Client: The target is aminoglycoside-2''-adenylyltransferase from Paenibacillus: MIHSDLDFIRDEMRDFPKPWFIAGGWAVDLALGRVTRAHEDIDICVYREDAGEVLRYFDGWAIKVAIPGEHRLVDCEQVNDLLLPRYCLHLFRENNFIEIMLTERKGENVLFRKNKEITMSVTDFERYDREGRPFVNPVWQLLFKSLSPRDKDNDDFTNYFPDMNHQEKQWLTEGLRLMNPDSEWLQRLSV

The starting design is a 65-residue minibinder: MIDFSKYTDKDFILLAILIRAKKQIKFYEEHGGFNPNNPLDSPAGIKLLKELVEDIEDYFEKRFS

The two are predicted to dock like this:
């Protein structure tokens, strides 16, 4: 599977010395092994404990942090600018824009930002395609997408559902029961 | 090289929107529409995105040229 955004991400992150994962809609397409739609975002997941390395690695980029619940960005100069509840870095250089989502990990478990009772093992969270491209387990992305799904989010669910294994279906079902028990996806997961 | 030292937070928000819109337009022009349920993945939707791109580019031109 070839795409200029995936090539850009791989080239840009080539020397990043900490775990990182393609996130968002691209993670779903990587799991499927095909491009299913346009992707307007470049989303990368990095564990929050490695936020300092993000700031060092992207020296020379304009680094902003999105303020949750507000439509504004503030400068990010140091790790103290990224204290919870802040989690989303906006990185700009020339006409390039990358979002980095800081994700909490506690030991061998990754914590779901919107409900920390929902966890996934690091082994299940960290996925790789045939070319070794790192991406977030698609059901993790789908749980976020389920909370106010756009048409493309419903398409991502529909496209990935045939490829979901039992553990993924079980994880997403339990997550939906906690986060959005009225989701139409729950009926489809029970088939 | 773009000099971001004069950009406000709202300028960066607009820049992100501009970059996203251009990616959607480029994909449509290279591959055609993929999703009939996405209004932006259509000739009419792409026309609206192009108008948005022009408006944002005019804003930056006025502000920084």
């Amino acid at each position: 599977m070839i795409h200029s955004d995936l090539d850009f991400i791989r080239d840009e992150m080539r020397d990043f010395p900490k775990p990182w994962f393609i996130a968002g809609g691209w993670a779903v397409d990587l799991a499927l092994g095909r491009v299913t739609r346009a992707h307007e975002d470049i989303d990368i997941c990095v564990y929050r404990e490695d936020a300092g390395e993000v700031l060092r690695y992207f020296d020379g980029w304009a680094i902003k942090v999105a303020i949750p619940g507000e439509h504004r960005l503030v400068d990010c100069e140091q790790v103290n600018d990224l204290l919870l509840p802040r989690y989303c870095l906006h990185l700009f250089r020339e006409n390039n824009f990358i979002e980095i989502m800081l994700t909490e990990r506690k030991g061998e478990n990754v914590l779901f930002r919107k409900n920390k009772e929902i966890t996934m093992s690091v082994t299940d969270f960290e996925r790789y395609d045939r070319e070794g491209r790192p991406f977030v387990n698609p059901v993790w992305q789908l749980l976020f997408k389920s909370l106010s799904p756009r048409d493309k989010d419903n398409d991502d669910f529909t496209n990935y559902f045939p490829d979901m294994n039992h553990q993924e279906k079980q994880w997403l079902t339990e997550g939906l029961r906690l986060m959005n028990p009225d989701s139409e996806w729950l009926q489809r997961l029970s088939v | 090289m773009i000099d971001f030292s004069k950009y406000t937070d709202k300028d960066f928000i607009l820049l992100a929107i501009l970059i996203r819109a251009k990616k959607q337009i480029k994909f449509y022009e290279e591959h055609g529409g993929f999703n009939p349920n996405n209004p932006l993945d259509s000739p009419a939707g792409i026309k609206l995105l192009k108008e948005l791109v022009e408006d944002i580019e005019d804003y930056f031109e006025k502000r920084f040229s």

How does it sit?

Consultant: Its first helix runs from a hydrophobic patch around target F92 and F97, past acidic E40, D41 and E99, to the V35–A38 loop. All structures and outcomes here come from computation rather than experiment. Substituted residues are always the binder's, and their contact partners the target's.

Client: The first step is M1->T/I2->Y/F12->H/R20->L. M1 and I2 touch E94, F12 meets A62, K64 and F92, and R20 forms salt bridges with target D41 and E99.

Consultant: Computed binding goes down sharply, with no reliable pose. Losing both a hydrophobic ring and a complementary charge may be responsible.

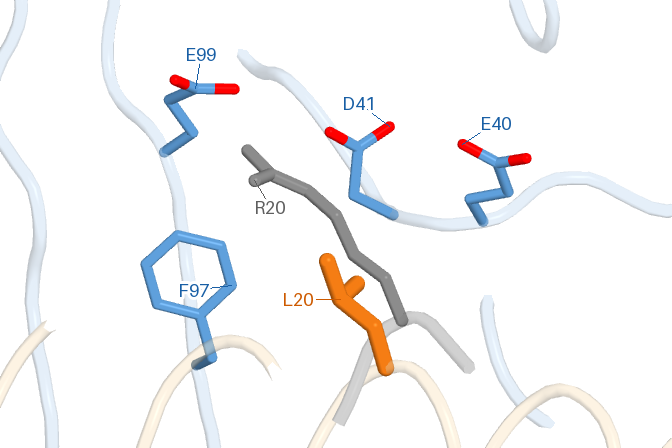
R20->L near target D41 and E99, with the old side chain gray, the new one orange and target residues blue. Here and below, any dashes link polar atoms that lie close in one sampled model; the text counts only contacts that most of the models share.

Client: What about L15->V/A16->S/I19->L/N37->Q? The first three cover the F92/F97 patch, while N37 grazes D151.

Consultant: Predicted affinity is essentially unchanged, so the start remains the incumbent. The patch stays covered, suggesting tolerance for modest changes, although binder R20 loses its salt bridges.

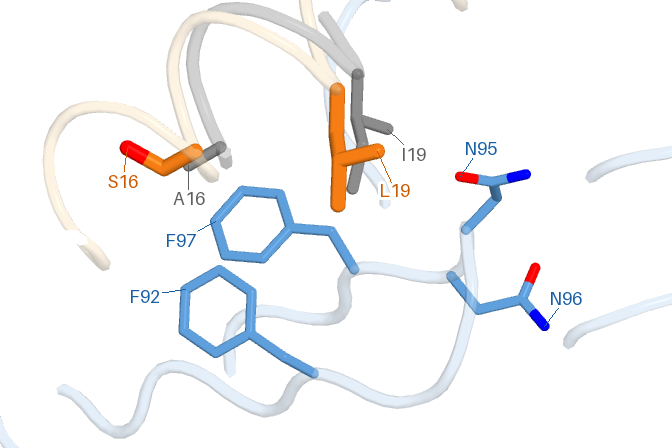
I19->L and A16->S beside target F92, N95 and F97.

Client: And F4->Y/D9->W/I19->W/R20->N? F4 contacts A62 and F92–E94, D9 touches L73, I19 meets N95–F97, and R20 bridges the acids.

Consultant: This is computed to be strongly unfavorable, leaving no dependable pose. Crowding or the lost charge could contribute.

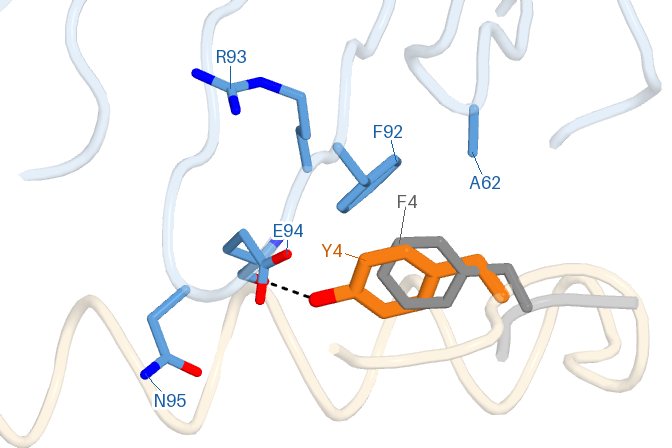
F4->Y among target A62, F92, R93 and E94.

Client: Consider F12->H/K23->N/F34->I/N37->S. F12 rests on F92, K23 pairs with D5, F34 meets T36 and R37, and N37 brushes D151.

Consultant: Predicted affinity is far lower, and the placement is uncertain. Weakening both ends of the interface together may be too much.

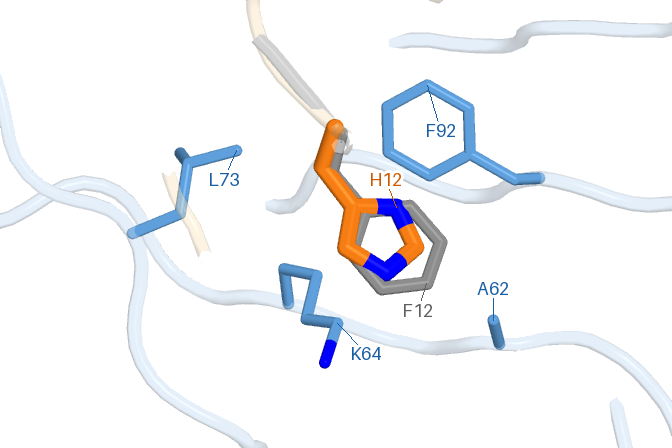
F12->H near target A62, K64 and F92.

Client: How about F12->L/I13->V/L15->V/F27->L? F12 and L15 share F92, I13 touches L73, and F27 covers V35, R37 and A38.

Consultant: Computed binding drops steeply, without a trustworthy pose. All four stay hydrophobic but shrink, so size and shape probably matter.

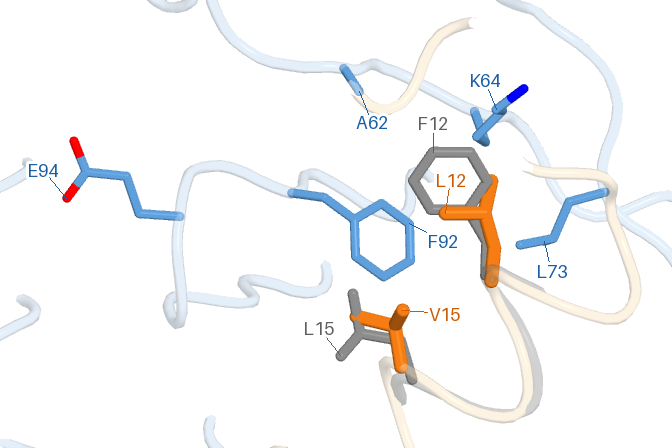
F12->L and L15->V around target K64 and F92.

Client: Take M1->L/F4->L/L15->G/R20->K. M1 touches E94, F4 and L15 contact F92, and R20 pairs with the acids.

Consultant: It is predicted to diminish binding greatly, and no clear pose emerges. The charge survives, but glycine may destabilize the helix while smaller side chains uncover target F92.

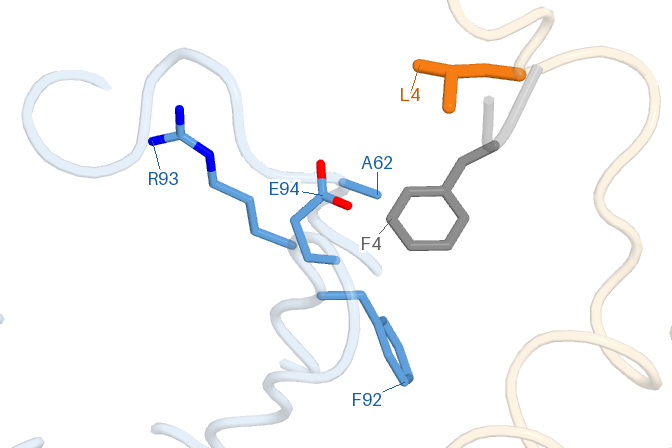
F4->L, overlaid on the earlier pose, near target A62 and F92.

Client: What of F12->E/I13->F/K23->R/F27->S? Their current partners include F92, L73, D5 and R37, respectively.

Consultant: Predicted affinity is much lower, with no credible placement. A carboxylate against target F92 is a plausible cause, though it is not isolated.

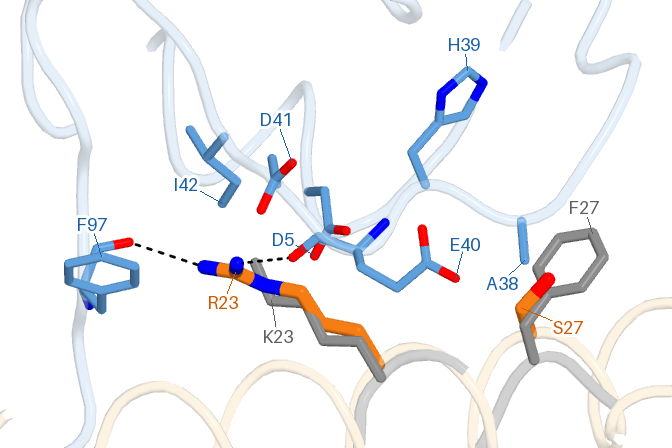
K23->R and F27->S near target D5, A38 and E40.

Client: And I13->F/K23->R/Q24->V/N38->D? I13 touches L73, K23 pairs with D5, Q24 skims A38 and E40, and N38 grazes D151.

Consultant: Computed binding goes up, making this the incumbent. F13 spans H71, R72 and L73, V24 settles against A38 and E40, and D38 has no lasting contact. R23 trades the salt bridge for hydrogen bonds to the E40 and F97 backbones, which its branched guanidinium may suit. Two of these substitutions also appear in the previous step, so a poor combination need not condemn its members.

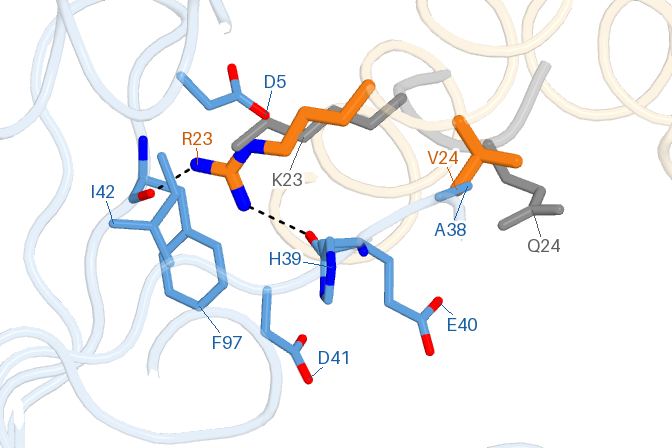
K23->R and Q24->V beside target A38, E40 and F97.

Client: From there, what does F13->I/R23->K/F27->M/F34->L do? F13 and R23 hold those new contacts, while F27 and F34 flank R37.

Consultant: It is computed to be unfavorable. I13 loses R72, L34 loses T36, and M27 adds H3. K23 regains D5 but gives up both backbone bonds, possibly a poor trade.

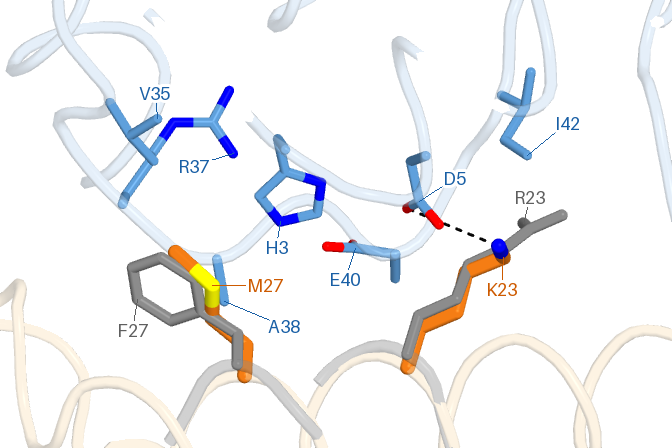
R23->K and F27->M near target H3, D5 and E40.

Client: Next is F27->S/H31->Y/D41->E/S42->T. F27 lies on the V35–A38 loop, and the other three have no stable target contact.

Consultant: This is predicted to boost binding and becomes the incumbent. S27 hydrogen-bonds to H3, while Y31 lies against H3 and bonds to the S4 backbone. Binder E41 reaches R37 and bonds to the A38 backbone, and binder E30 gains a bond to S4. T42 stays unengaged. The longer tyrosine and glutamate probably help by bringing polar groups within reach.

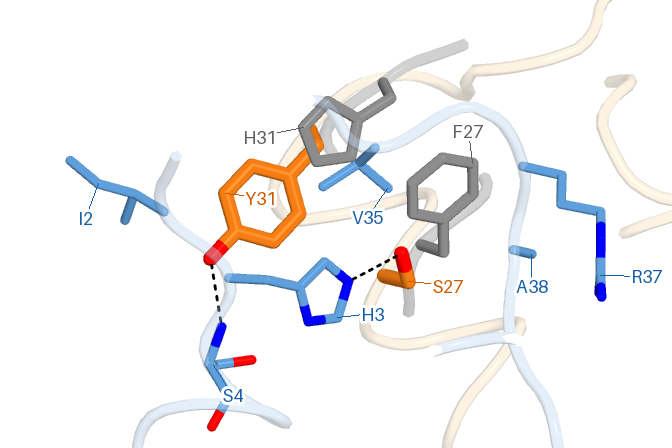
F27->S and H31->Y beside target H3, S4 and R37.

Client: What about M1->F/F12->H/L15->V/F34->Y? M1 touches E94, F12 and L15 share F92, and F34 now meets H3, V35 and R37.

Consultant: Computed binding falls heavily. Most contacts persist, but H12 loses A62 and binder I2 loses its backbone bond to E94. Histidine may fill this hydrophobic spot poorly.

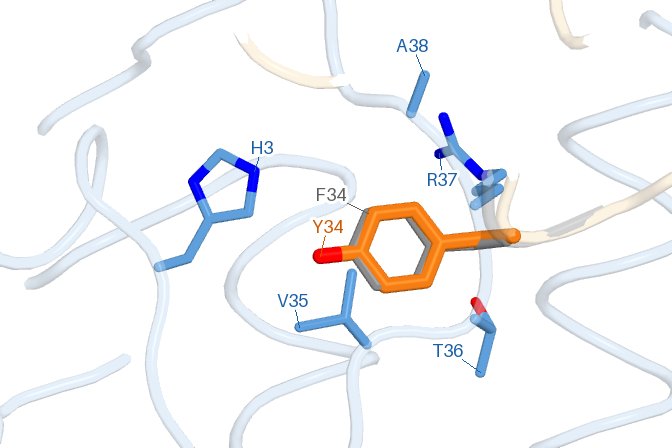
F34->Y against target H3, V35 and R37.

Client: And F12->A/K22->Q/E30->K/F34->L? Both rings sit as before, K22 has no steady partner, and E30 bonds to S4.

Consultant: Predicted affinity is far lower. A12 loses A62, L34 keeps only R37, K30 hardly reaches S4, and Q22 stays free. Thinner packing at both ends likely contributes.

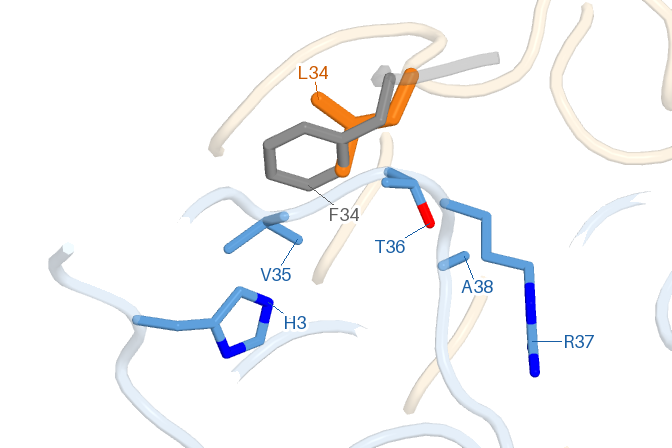
F34->L near target H3, V35 and R37.

Client: Consider F12->I/F13->M/R20->M/E41->R. The rings contact F92 and H71–L73, respectively, R20 bridges the acids, and E41 meets R37.

Consultant: The step is computed to be highly unfavorable, with the pose unresolved. It removes a positive charge near acids and adds one near target R37, plausibly spoiling the electrostatic match.

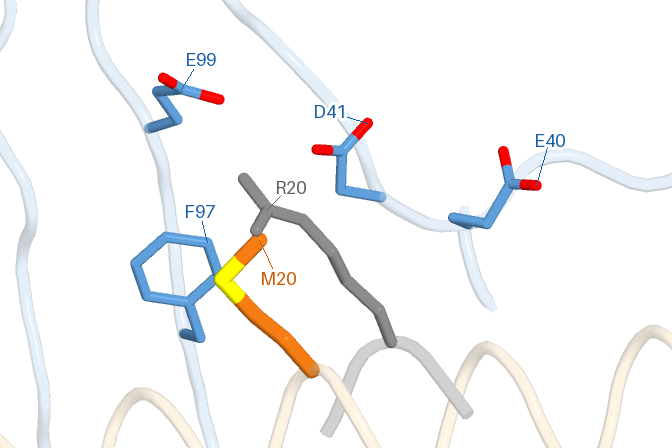
R20->M beside target D41, F97 and E99.

Client: How does A16->W/R23->K/S27->Q/F34->N fare? A16 faces F92 and F97, R23 bonds to backbone, S27 bonds to H3, and F34 covers H3, V35 and R37.

Consultant: Computed binding goes down markedly. W16 adds H90 and Q27 bonds to D5 and H39, but K23 loses the backbone bonds and N34 retains only R37. Binder F13 also leaves H71 and R72, perhaps displaced by tryptophan's bulk.

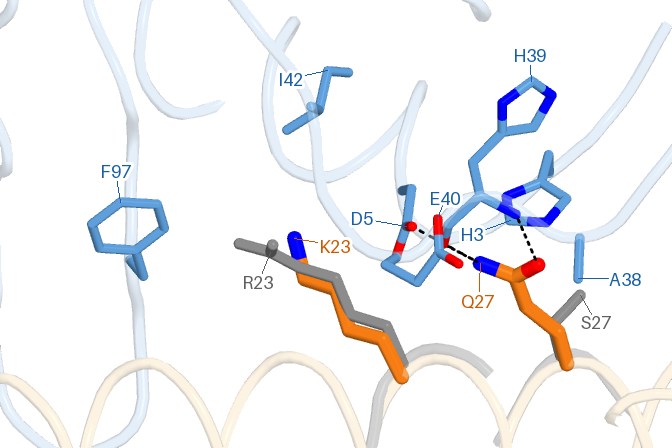
R23->K and S27->Q near target H3, D5 and H39.

Client: Take F13->A/K22->N/Y31->H/N35->H. F13 spans H71–L73, K22 is free, Y31 engages H3 and S4, and N35 touches R37.

Consultant: It is predicted to diminish binding. A13 and N22 lack stable contacts, and H31 loses the S4 bond. A new bond from H35 to D155 apparently cannot compensate.

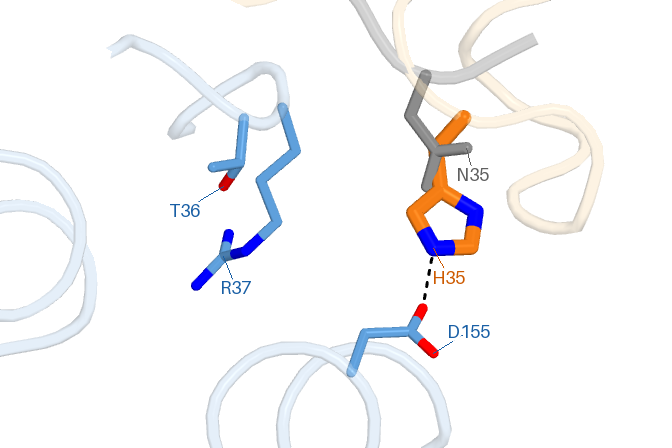
N35->H near target R37 and D155.

Client: And D9->S/L15->K/R23->V/V24->T? D9 touches L73, L15 meets F92, R23 bonds to backbone, and V24 contacts A38 and E40.

Consultant: Predicted affinity is lower. S9 bonds to the L73 backbone and K15 to N95, but V23 merely rests on E40 and T24 scarcely reaches it. The central losses probably outweigh the gains.

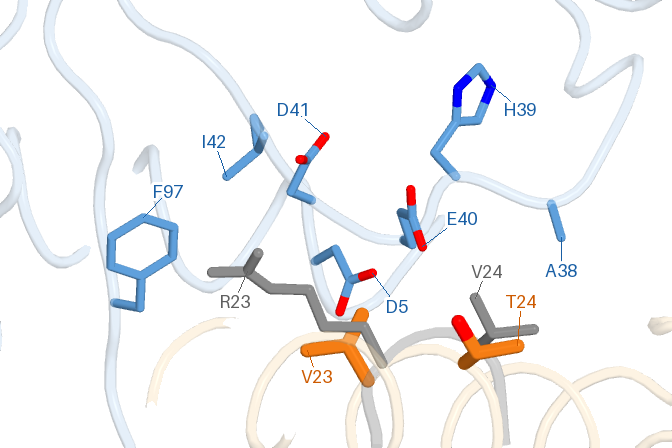
R23->V and V24->T beside target A38, E40 and F97.

Client: What of M1->E/D9->R/F13->L/V24->L? M1 touches E94, D9 and F13 share L73, and V24 meets A38 and E40.

Consultant: Computed binding holds about level, and the incumbent stays. E1 only brushes E94, L13 keeps just L73, and L24 retains both partners. R9 gains a salt bridge to D75, which may offset the lost packing.

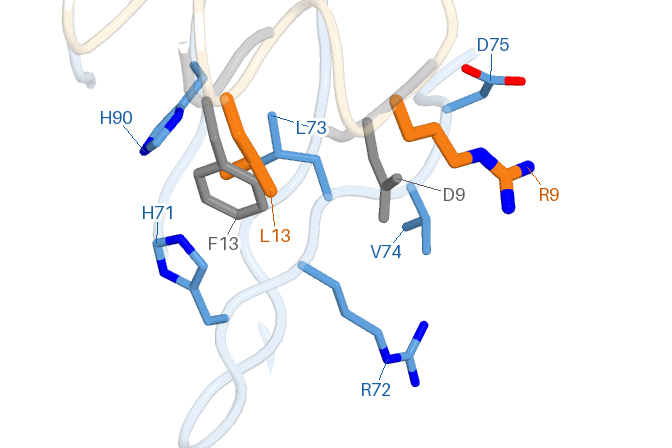
F13->L and D9->R near target H71, L73 and D75.

Client: How about F13->I/R23->K/Y31->N/P39->A? F13 spans H71–L73, R23 and Y31 bond to target backbone, and P39 has no regular partner.

Consultant: This is computed to be very unfavorable. I13 keeps only L73, K23 returns to D5, and neither N31 nor A39 engages. Binder S27 and E30 also lose their hydrogen bonds, suggesting that this polar network loosens as a unit.

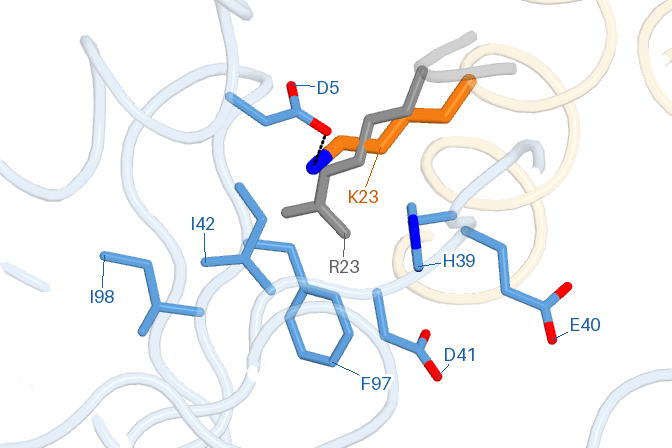
R23->K among target D5, E40 and F97.

Client: Which design comes out best?

Consultant: The incumbent carrying I13->F/K23->R/Q24->V/N38->D and F27->S/H31->Y/D41->E/S42->T, whose predicted affinity is far higher than the start's: MIDFSKYTDKDFFLLAILIRAKRVIKSYEEYGGFNPNDPLETPAGIKLLKELVEDIEDYFEKRFS

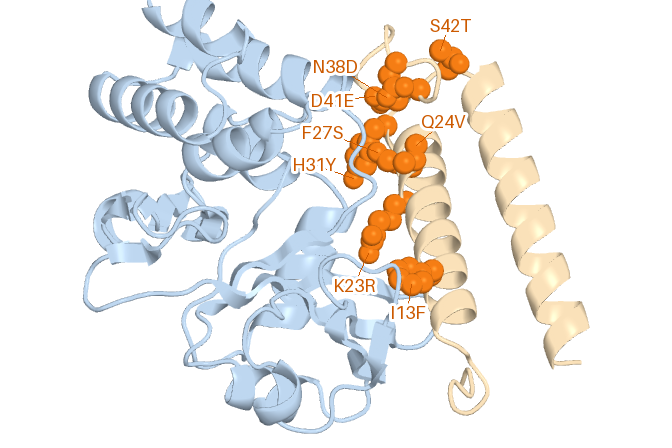
The final complex, with the target pale blue, the binder pale orange and changed side chains as orange spheres.

Client: What does this target want from a binder?

Consultant: The predictions favor hydrophobic cover over target F92 and F97 from binder F4, F12, L15, a small residue at 16 and I19. They favor further rings at F13, against H71–L73, and F34, against H3, V35 and R37. Centrally, they prefer R20 facing the acids, R23 bonding to backbone and an aliphatic residue at 24. Binder S27, E30, Y31 and E41 add hydrogen bonds to target H3, S4 and A38.

They argue against replacing binder F4, F12, R20, R23, Y31 or F34, since every step that does so lowers computed binding. Because substitutions come in groups, each position's role remains an inference.